# Reading the interface between a nanobody and a bacterial nucleotidyl transferase domain

The starting design is a 120-residue nanobody set against a bacterial polymerase nucleotidyl transferase domain-containing protein. Every structure and effect described here comes from computation, with nothing measured. Residues are numbered sequentially along each chain, without an antibody numbering scheme.

Target: MDNEEYKEDIQKLSVEAIYNKYIISGDIWYFRNKYGYNWFEEYDRFKMFISNKLGVHYNDIAVAGSAKLGFSLNPKKNFRAFNDESDIDIIVISQKYFYLFWDSYRKDSYAEIRTPYFNKVCFSIFRKYIIFDGFSKTNPEYLKWLKKTQGFEKDLQLDFEIENDIHYRIFESWDAAKDYYMSSIAKAKKIIQEK

Starting nanobody: QVQLQESGGGLVQAGGSLRLSCAASGSSNYKFYFDWDRQAPGKQRELVATIDEDGDTDYADSVKGRFTISRDNAKNTVYLQMNSLKPEDTAVYYCNALRLVDDDDLRSYWGQGTQVTVSS

The two are predicted to dock like this:
């Protein structure tokens, strides 16, 4: 599947059909492009590495975004191909991490700690995902997360020959992740249909 | 990838001035929110100054009136002009950047820090 096929599908298919075809798909473009025929073995090893470091089951870790598809689903990015400037986005399903960061951000709010994009972080929490890069640089849970993920990032990049930045997003559940991607597809369809 | 490079730190006498610079490099024209934080030995990291994408600024009370944050959008560079420096301003100063991604995510970038030492 490529961005030209997606451009046709976004006009012709329902949101659910696009989600089923592109997001549920087991194909991970970055790993297939990098490792060829037996790429799924390297992808399993990649997930196991992160699973052990984060303490999350490897079935609750997935590569997403343009690294998964080989292109962006965002019409505002003109569905651009994955390149050296792209992030490798990793979703992490964890109720434990989700409630940890929600509770920590709630405490910052009562302590009147100023953060940019407050409304966006609050809406993400309401929708059961964390955009923890919007947390204060003094937030203790954010600092612990950064110390952990930055502490193993170089080893991960070397083991898998990754030069791209790696970015994590926490969802409370797979249903929360589904809702997020369904909403993103619906917005993309609306943008294309209004042109 | 976006990288932040601080410069301009050093040793200065009390009452003196320094100008810190932080350049955001990478093949992009992102509009960043920038801040400067600092951390003295044995103390917690504290926010010093912020400048948003539109140029609106804010300052910690301890530096207000003495420090000025500014930006050059063409160079993706943020500056911290530090005047009337006091020994209490001695710290490692960090540049940080934040950008909005796809209307519903954020990316943060952290500098390595530059030492500022103010002697009495």
């Amino acid at each position: 599947m490529d961005n030209e096929e997606y451009k046709e599908d976004i006009q012709k298919l329902s949101v659910e059909a696009i989600y089923n075809k592109y997001i549920i798909s087991g194909d991970i473009w970055y790993f297939r492009n990098k490792y060829g025929y037996n790429w799924f073995e390297e992808y399993d090893r990649f997930k196991m590495f992160i699973s052990n470091k984060l303490g999350v089951h490897y079935n609750d870790i997935a590569v997403a975004g343009s690294a998964k598809l080989g292109f962006s689903l965002n019409p505002k990015k003109n569905f651009r191909a994955f390149n050296d400037e792209s992030d490798i986005d990793i979703i992490v399903i964890s109720q434990k991490y989700f409630y940890l960061f929600w509770d920590s951000y709630r405490k910052d709010s009562y302590a009147e700690i100023r953060t940019p994009y407050f409304n966006k972080v609050c809406f993400s929490i309401f929708r059961k995902y964390i955009i923890f890069d919007g947390f204060s640089k003094t937030n203790p849970e954010y600092l612990k997360w950064l110390k952990k993920t930055q502490g193993f990032e170089k080893d991960l990049q070397l083991d898998f020959e990754i030069e791209n930045d790696i970015h994590y997003r926490i969802f409370e559940s797979w249903d929360a992740a589904k809702d997020y991607y369904m909403s993103s597809i619906a917005k993309a369809k609306k943008i294309i249909q209004e042109k | 990838q976006v990288q932040l490079q601080e410069s301009g730190g050093g040793l200065v006498q009390a009452g003196g001035s320094l100008r810190l610079s932080c350049a955001a490099s990478g093949s992009s024209n992102y509009k960043f929110y920038f801040d400067w934080d600092r951390q003295a030995p044995g103390k917690q990291r504290e926010l010093v100054a912020t400048i948003d994408e539109d140029g609106d600024t804010d300052y910690a009370d301890s530096v207000k009136g003495r420090f000025t944050i500014s930006r050059d959008n063409a160079k993706n560079t943020v500056y911290l002009q530090m005047n009337s420096l006091k020994p209490e301003d001695t710290a490692v100063y960090y540049c940080n950047a934040l950008r909005l991604v796809d209307d519903d995510d954020l990316r943060s970038y952290w500098g390595q820090g530059t030492q500022v030492t103010v002697s009495s």

CDR3 makes most of the contacts. Its Asp102, Asp103 and Asp105 form salt bridges with target Lys77, Lys76 and Arg169, respectively, while its Arg107 pairs with Asp87 and Asp89. Binder Leu98, Leu100 and Leu106 gather around target Tyr117, which belongs to a loop running from Arg114. CDR1 and CDR2 also reach this loop, and framework Trp110 rests against target Lys137.

Trial 1. The CDR3 replacements D105E and L106Y sharply decrease predicted affinity. Binder Asp105 pairs with target Arg169, and Leu106 nestles among target Tyr117, Ile131 and Asp133, but the variant cannot be placed reliably. A longer acid might misalign the salt bridge, or an aromatic ring might crowd the leucine's site. The two effects cannot be separated.

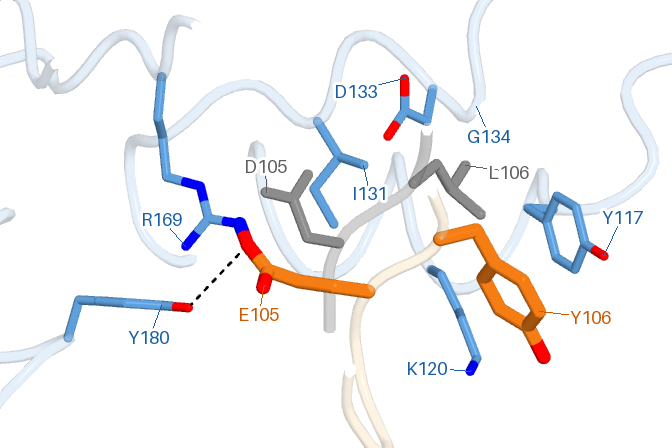
L106Y and D105E near target Tyr117, Ile131 and Arg169, with old side chains gray, new ones orange and target residues blue. In every panel, a dashed line is a polar contact in that particular model; only those that persist from model to model count as bonds in the text.

Trial 2. With D105S and R107T, also in CDR3, the modelled interaction gets much weaker, and the binder's position is again uncertain. Short, neutral side chains cannot reproduce the salt bridges from Asp105 to target Arg169 or from Arg107 to target Asp87 and Asp89. Lost charge pairing is a plausible cause, though either replacement could be responsible.

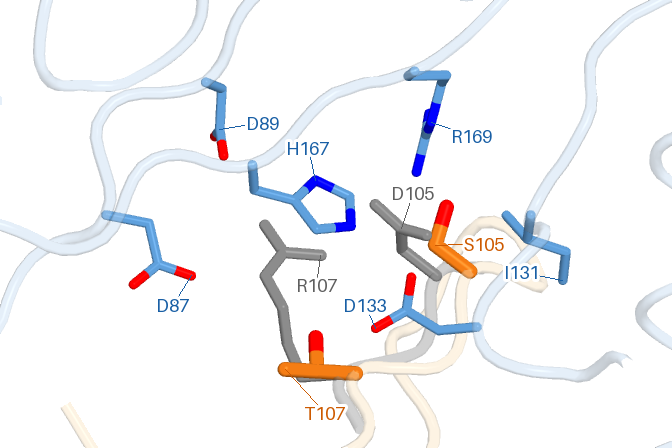
R107T and D105S, laid onto the earlier design's pose, near target Asp87, Asp89, His167 and Arg169.

Trial 3. D104L is predicted to diminish binding. In CDR3, Asp104 hydrogen-bonds to target Tyr180 and, through a backbone bond, to Arg169. Leucine lies against Tyr180 and Ser184, and the backbone bond moves to Tyr129. Binder Asp102 also loses its partners, and binder Arg107 comes close to the like-charged target Arg169. A nonpolar side chain here seems to unsettle the surrounding polar contacts.

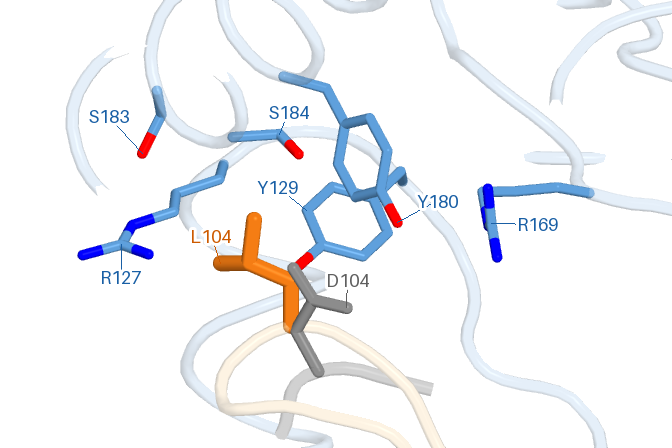
D104L near target Tyr129, Arg169, Tyr180 and Ser184.

Trial 4. D102Y is predicted to destabilize the complex severely. The CDR3 aspartate hydrogen-bonds to target Asn74 and pairs with Lys77, whereas the tyrosine variant has no dependable placement. A broad, rigid ring may fit poorly against this polar patch, but there are no new contacts to confirm that.

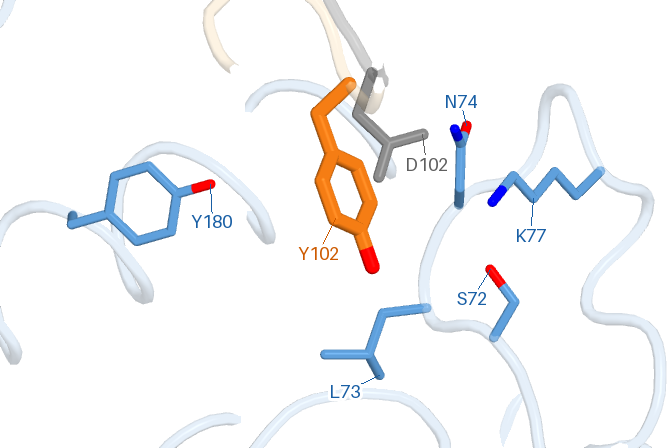
D102Y near target Asn74 and Lys77.

Trial 5. D104Q leaves predicted affinity essentially unchanged. Like leucine, glutamine lies against target Tyr180 and makes the backbone bond to Tyr129, but it also hydrogen-bonds to Ser184. The comparison suggests that position 104 needs polarity more than charge. The starting sequence remains the working design.

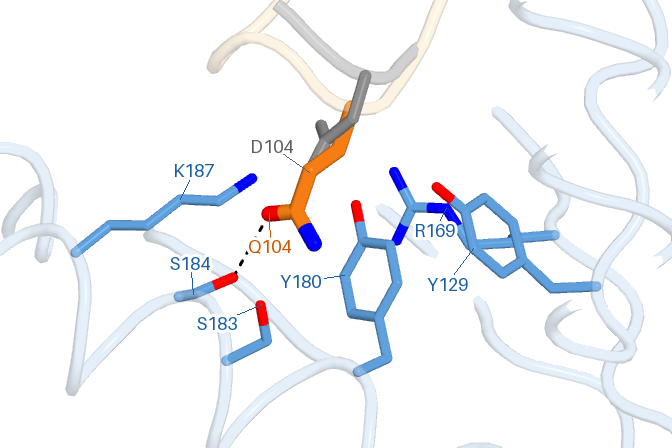
D104Q near target Tyr129, Tyr180 and Ser184.

Trial 6. T57I, in CDR2, increases predicted affinity and enters the working design. Neither threonine nor isoleucine touches the target consistently, and the backbone bond between binder Asp104 and target Arg169 disappears. The contacts do not explain the gain.

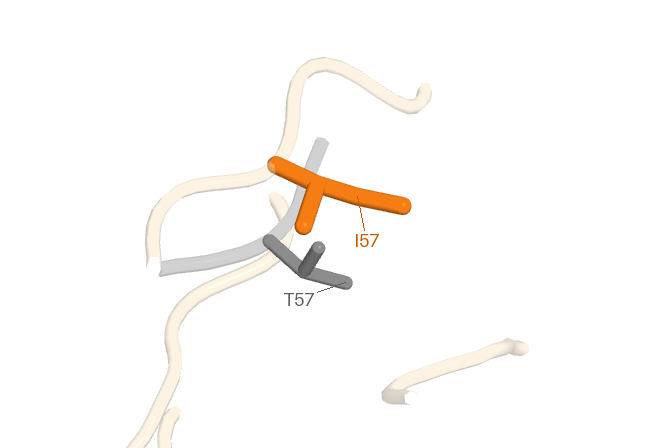
T57I, with no target residue close enough to be drawn.

Trial 7. E53W is expected to hurt. This CDR2 glutamate hydrogen-bonds to target Tyr117, while tryptophan finds no lasting partner. Binder Tyr33 and Asp35 now reach Tyr117, but Leu100 leaves it, and Leu98 leaves target Pro116 and Asp133. Trading a polar contact for unused bulk appears to loosen the packing around this loop.

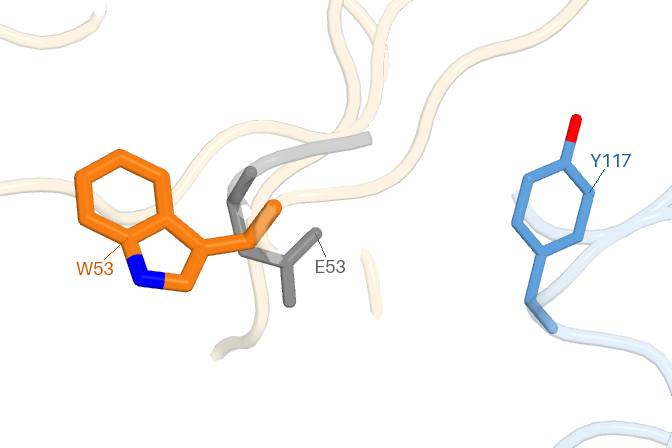
E53W beside target Tyr117.

Trial 8. Together, D56N in CDR2 and L98V in CDR3 are predicted to stabilize the complex, and both are kept. Position 56 has no regular target contact before or after. The smaller valine retains leucine's contacts with target Pro116 and Tyr117 but no longer reaches Asp133. Binder Leu47 and Thr50 settle against target Arg114, while Asp104 lets go of target Tyr180. The binder may sit better against the loop, though neither replacement can be credited alone.

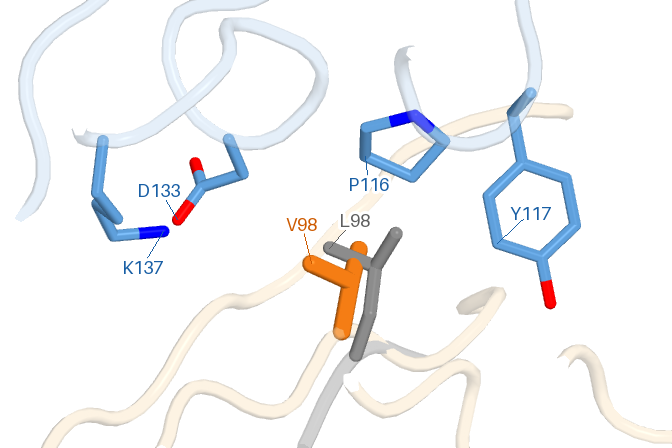
L98V near target Pro116, Tyr117 and Asp133.

Trial 9. The CDR3 pair R99A and L100P is predicted to boost binding and joins the working design. Position 99 only grazes target Tyr117 with either side chain, and proline lies against Tyr117 and Lys120 as leucine does. The differences appear elsewhere: binder Lys31 gains a backbone hydrogen bond with Tyr117, Tyr33 bonds to the backbone of target Arg114, and Asp52 meets Arg114 as Leu47 leaves it. Proline may stiffen CDR3, or removing arginine may help near a positively charged surface; the trial does not distinguish these.

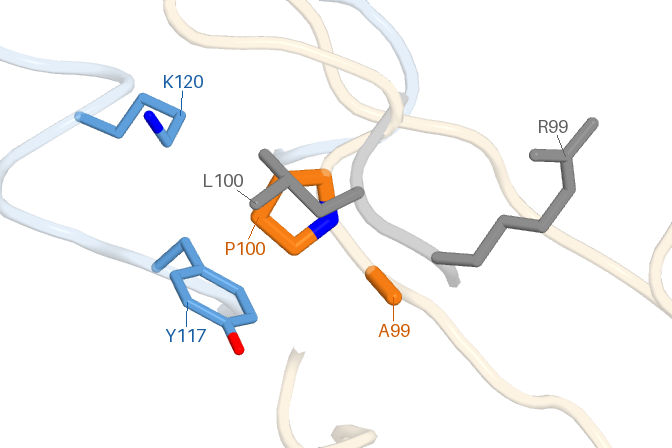
L100P and R99A near target Tyr117 and Lys120.

Trial 10. Y33I, in CDR1, causes a large decrease in predicted affinity. Tyrosine lies along target Thr115 and Pro116 and hydrogen-bonds to the Arg114 backbone. Isoleucine touches Pro116 and Tyr117 but cannot make that bond, and binder Glu53 and Asn56 lose contacts with the same loop. Hydrophobic contact alone seems insufficient here.

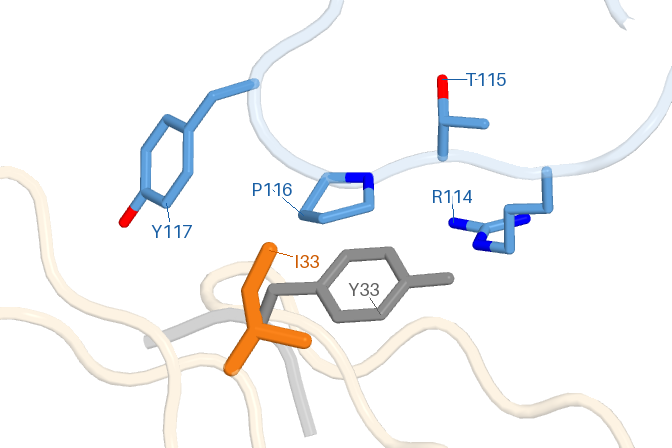
Y33I beside target Arg114, Thr115, Pro116 and Tyr117.

Trial 11. The modelled interaction gets far weaker with P100R. Arginine preserves proline's contact with target Tyr117 but puts a positive charge next to Lys120. Repulsion, perhaps with added loop flexibility, probably outweighs a new salt bridge between binder Asp103 and target Lys76.

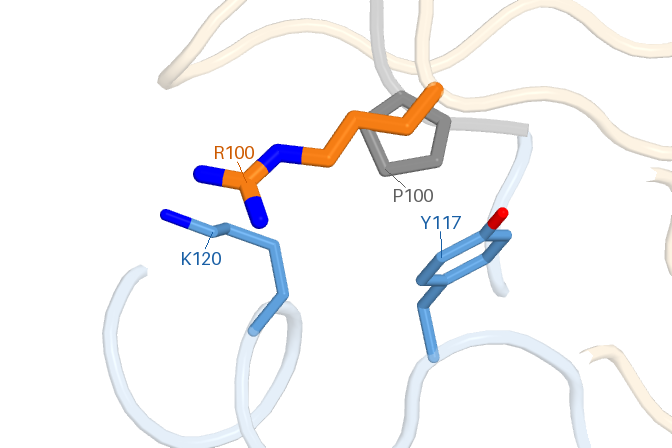
P100R near target Tyr117 and Lys120.

Trial 12. V98I makes no appreciable difference to predicted binding, so valine stays. Both side chains rest on target Pro116, and isoleucine's extra carbon finds no new partner. The site appears to accept either branched hydrophobic residue.

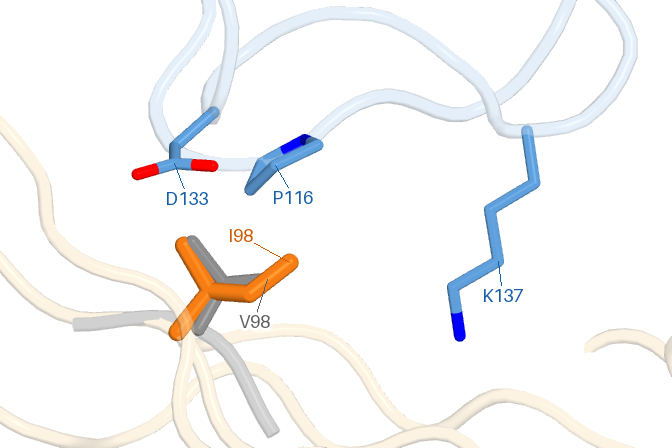
V98I near target Pro116, Asp133 and Lys137.

Trial 13. Y33D is expected to hurt greatly. Aspartate hydrogen-bonds to target Tyr117 but gives up tyrosine's contacts with Arg114, Thr115 and Pro116. The binder shifts, breaking the salt bridge from its Asp52 to Arg114 and the backbone bond from its Lys31 to Tyr117. Taken with the isoleucine result, this suggests that the site needs tyrosine's combination of a flat ring and a far-reaching hydroxyl.

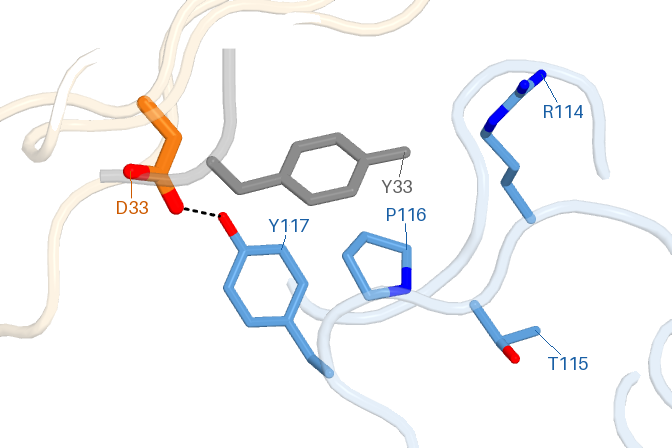
Y33D beside target Arg114, Thr115, Pro116 and Tyr117.

Trial 14. With D102R and S108T in CDR3, predicted affinity holds about level, and neither is kept. In the working design, Asp102 now only brushes target Lys120, so it may have little to lose, although arginine sits near the like-charged Lys77. Threonine keeps serine's backbone bond to target Asp133 and adds a side-chain bond, so the effects could offset each other. Since even a charge reversal is tolerated here, the earlier D102Y result may reflect ring shape or the different surrounding sequence.

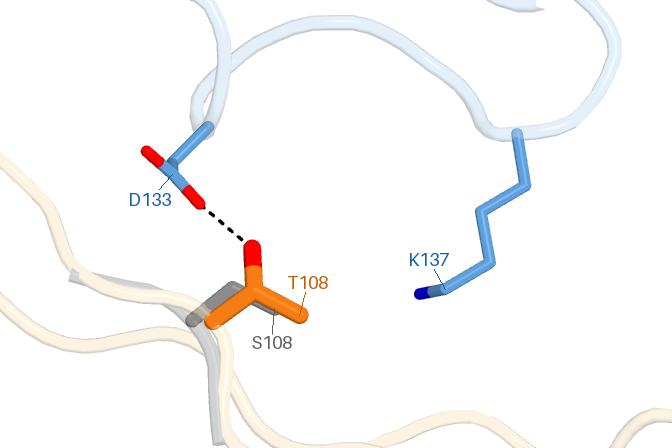
S108T near target Asp133 and Lys137.

Trial 15. Combining L106R with S108T is predicted to destabilize the complex drastically, leaving no trustworthy placement. Binder Leu106 normally fits among target Tyr117, Lys120, Ile131 and Asp133, beside the bond from Ser108 to Asp133. Because S108T was tolerated in the previous pairing, suspicion falls on arginine, whose long, charged side chain is probably ill suited to the leucine's partly hydrophobic site.

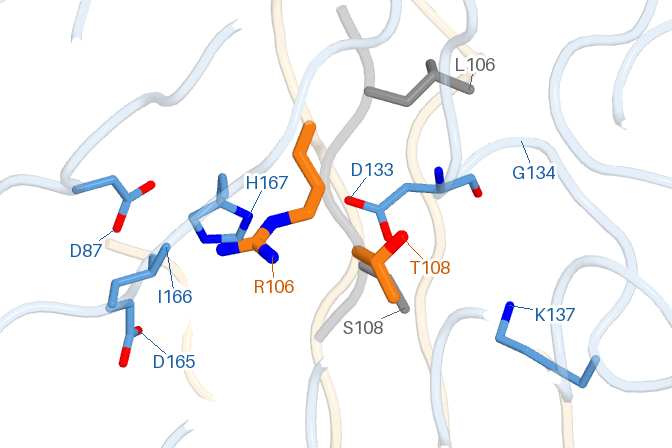
L106R and S108T, laid onto the earlier design's pose, near target Asp87, Asp133, Lys137 and His167.

Trial 16. F34W, in CDR1, makes the modelled interaction stronger and is carried forward. Neither ring has a persistent target contact. Salt bridges appear from binder Asp103 to target Lys76 and from binder Arg107 to target Asp89, while binder Asn56 and Pro100 slip off Arg114 and Lys120. The effect is presumably indirect, perhaps through altered packing inside the nanobody.

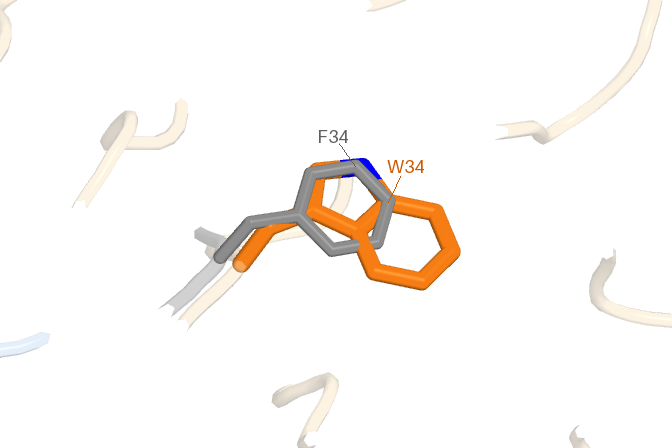
F34W, with no target residue close enough to be drawn.

The best design overall carries F34W, D56N, T57I, L98V, R99A and L100P. Its predicted affinity is far higher than that of the start, and its interface is modelled with confidence.

Final nanobody: QVQLQESGGGLVQAGGSLRLSCAASGSSNYKFYWDWDRQAPGKQRELVATIDEDGNIDYADSVKGRFTISRDNAKNTVYLQMNSLKPEDTAVYYCNAVAPVDDDDLRSYWGQGTQVTVSS

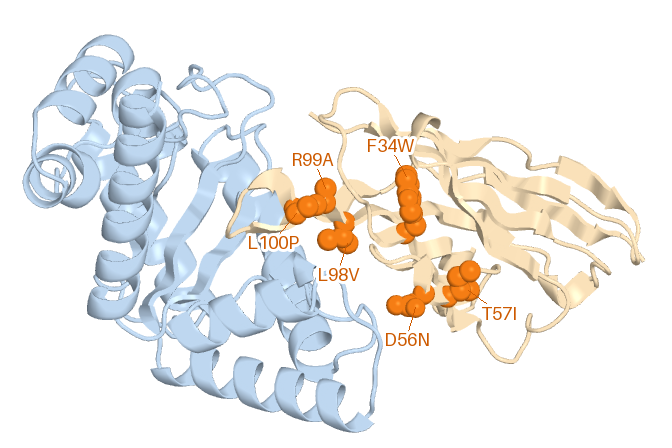
The final complex, with the target pale blue, the binder pale orange and side chains that differ from the start shown as orange spheres.

The predictions favor a binder that holds the target's Arg114–Tyr117 loop closely. That means tyrosine at binder position 33, acids at 52 and 58 facing Arg114, and a hydrogen-bonding glutamate at 53. Valine or isoleucine at 98 covers Pro116, and an uncharged residue such as proline at 100 meets Tyr117.

Along the rest of CDR3, they favor keeping Asp103 opposite target Lys76, Asp105 opposite Arg169, Leu106 against Tyr117 and Ile131, and Arg107 opposite Asp87 and Asp89. The evidence for 105 to 107 comes only from paired replacements, and that for 103 only from contacts. Position 104 suits a polar side chain near target Tyr180, and 108 a small hydroxyl-bearing one beside Asp133. Away from the contact surface, Trp34 and Ile57 are each expected to help.

The predictions disfavor isoleucine or aspartate at binder position 33, bulky aromatics at 53 or 102, leucine at 104, a positive charge at 100 beside target Lys120, and probably large or charged replacements for Leu106.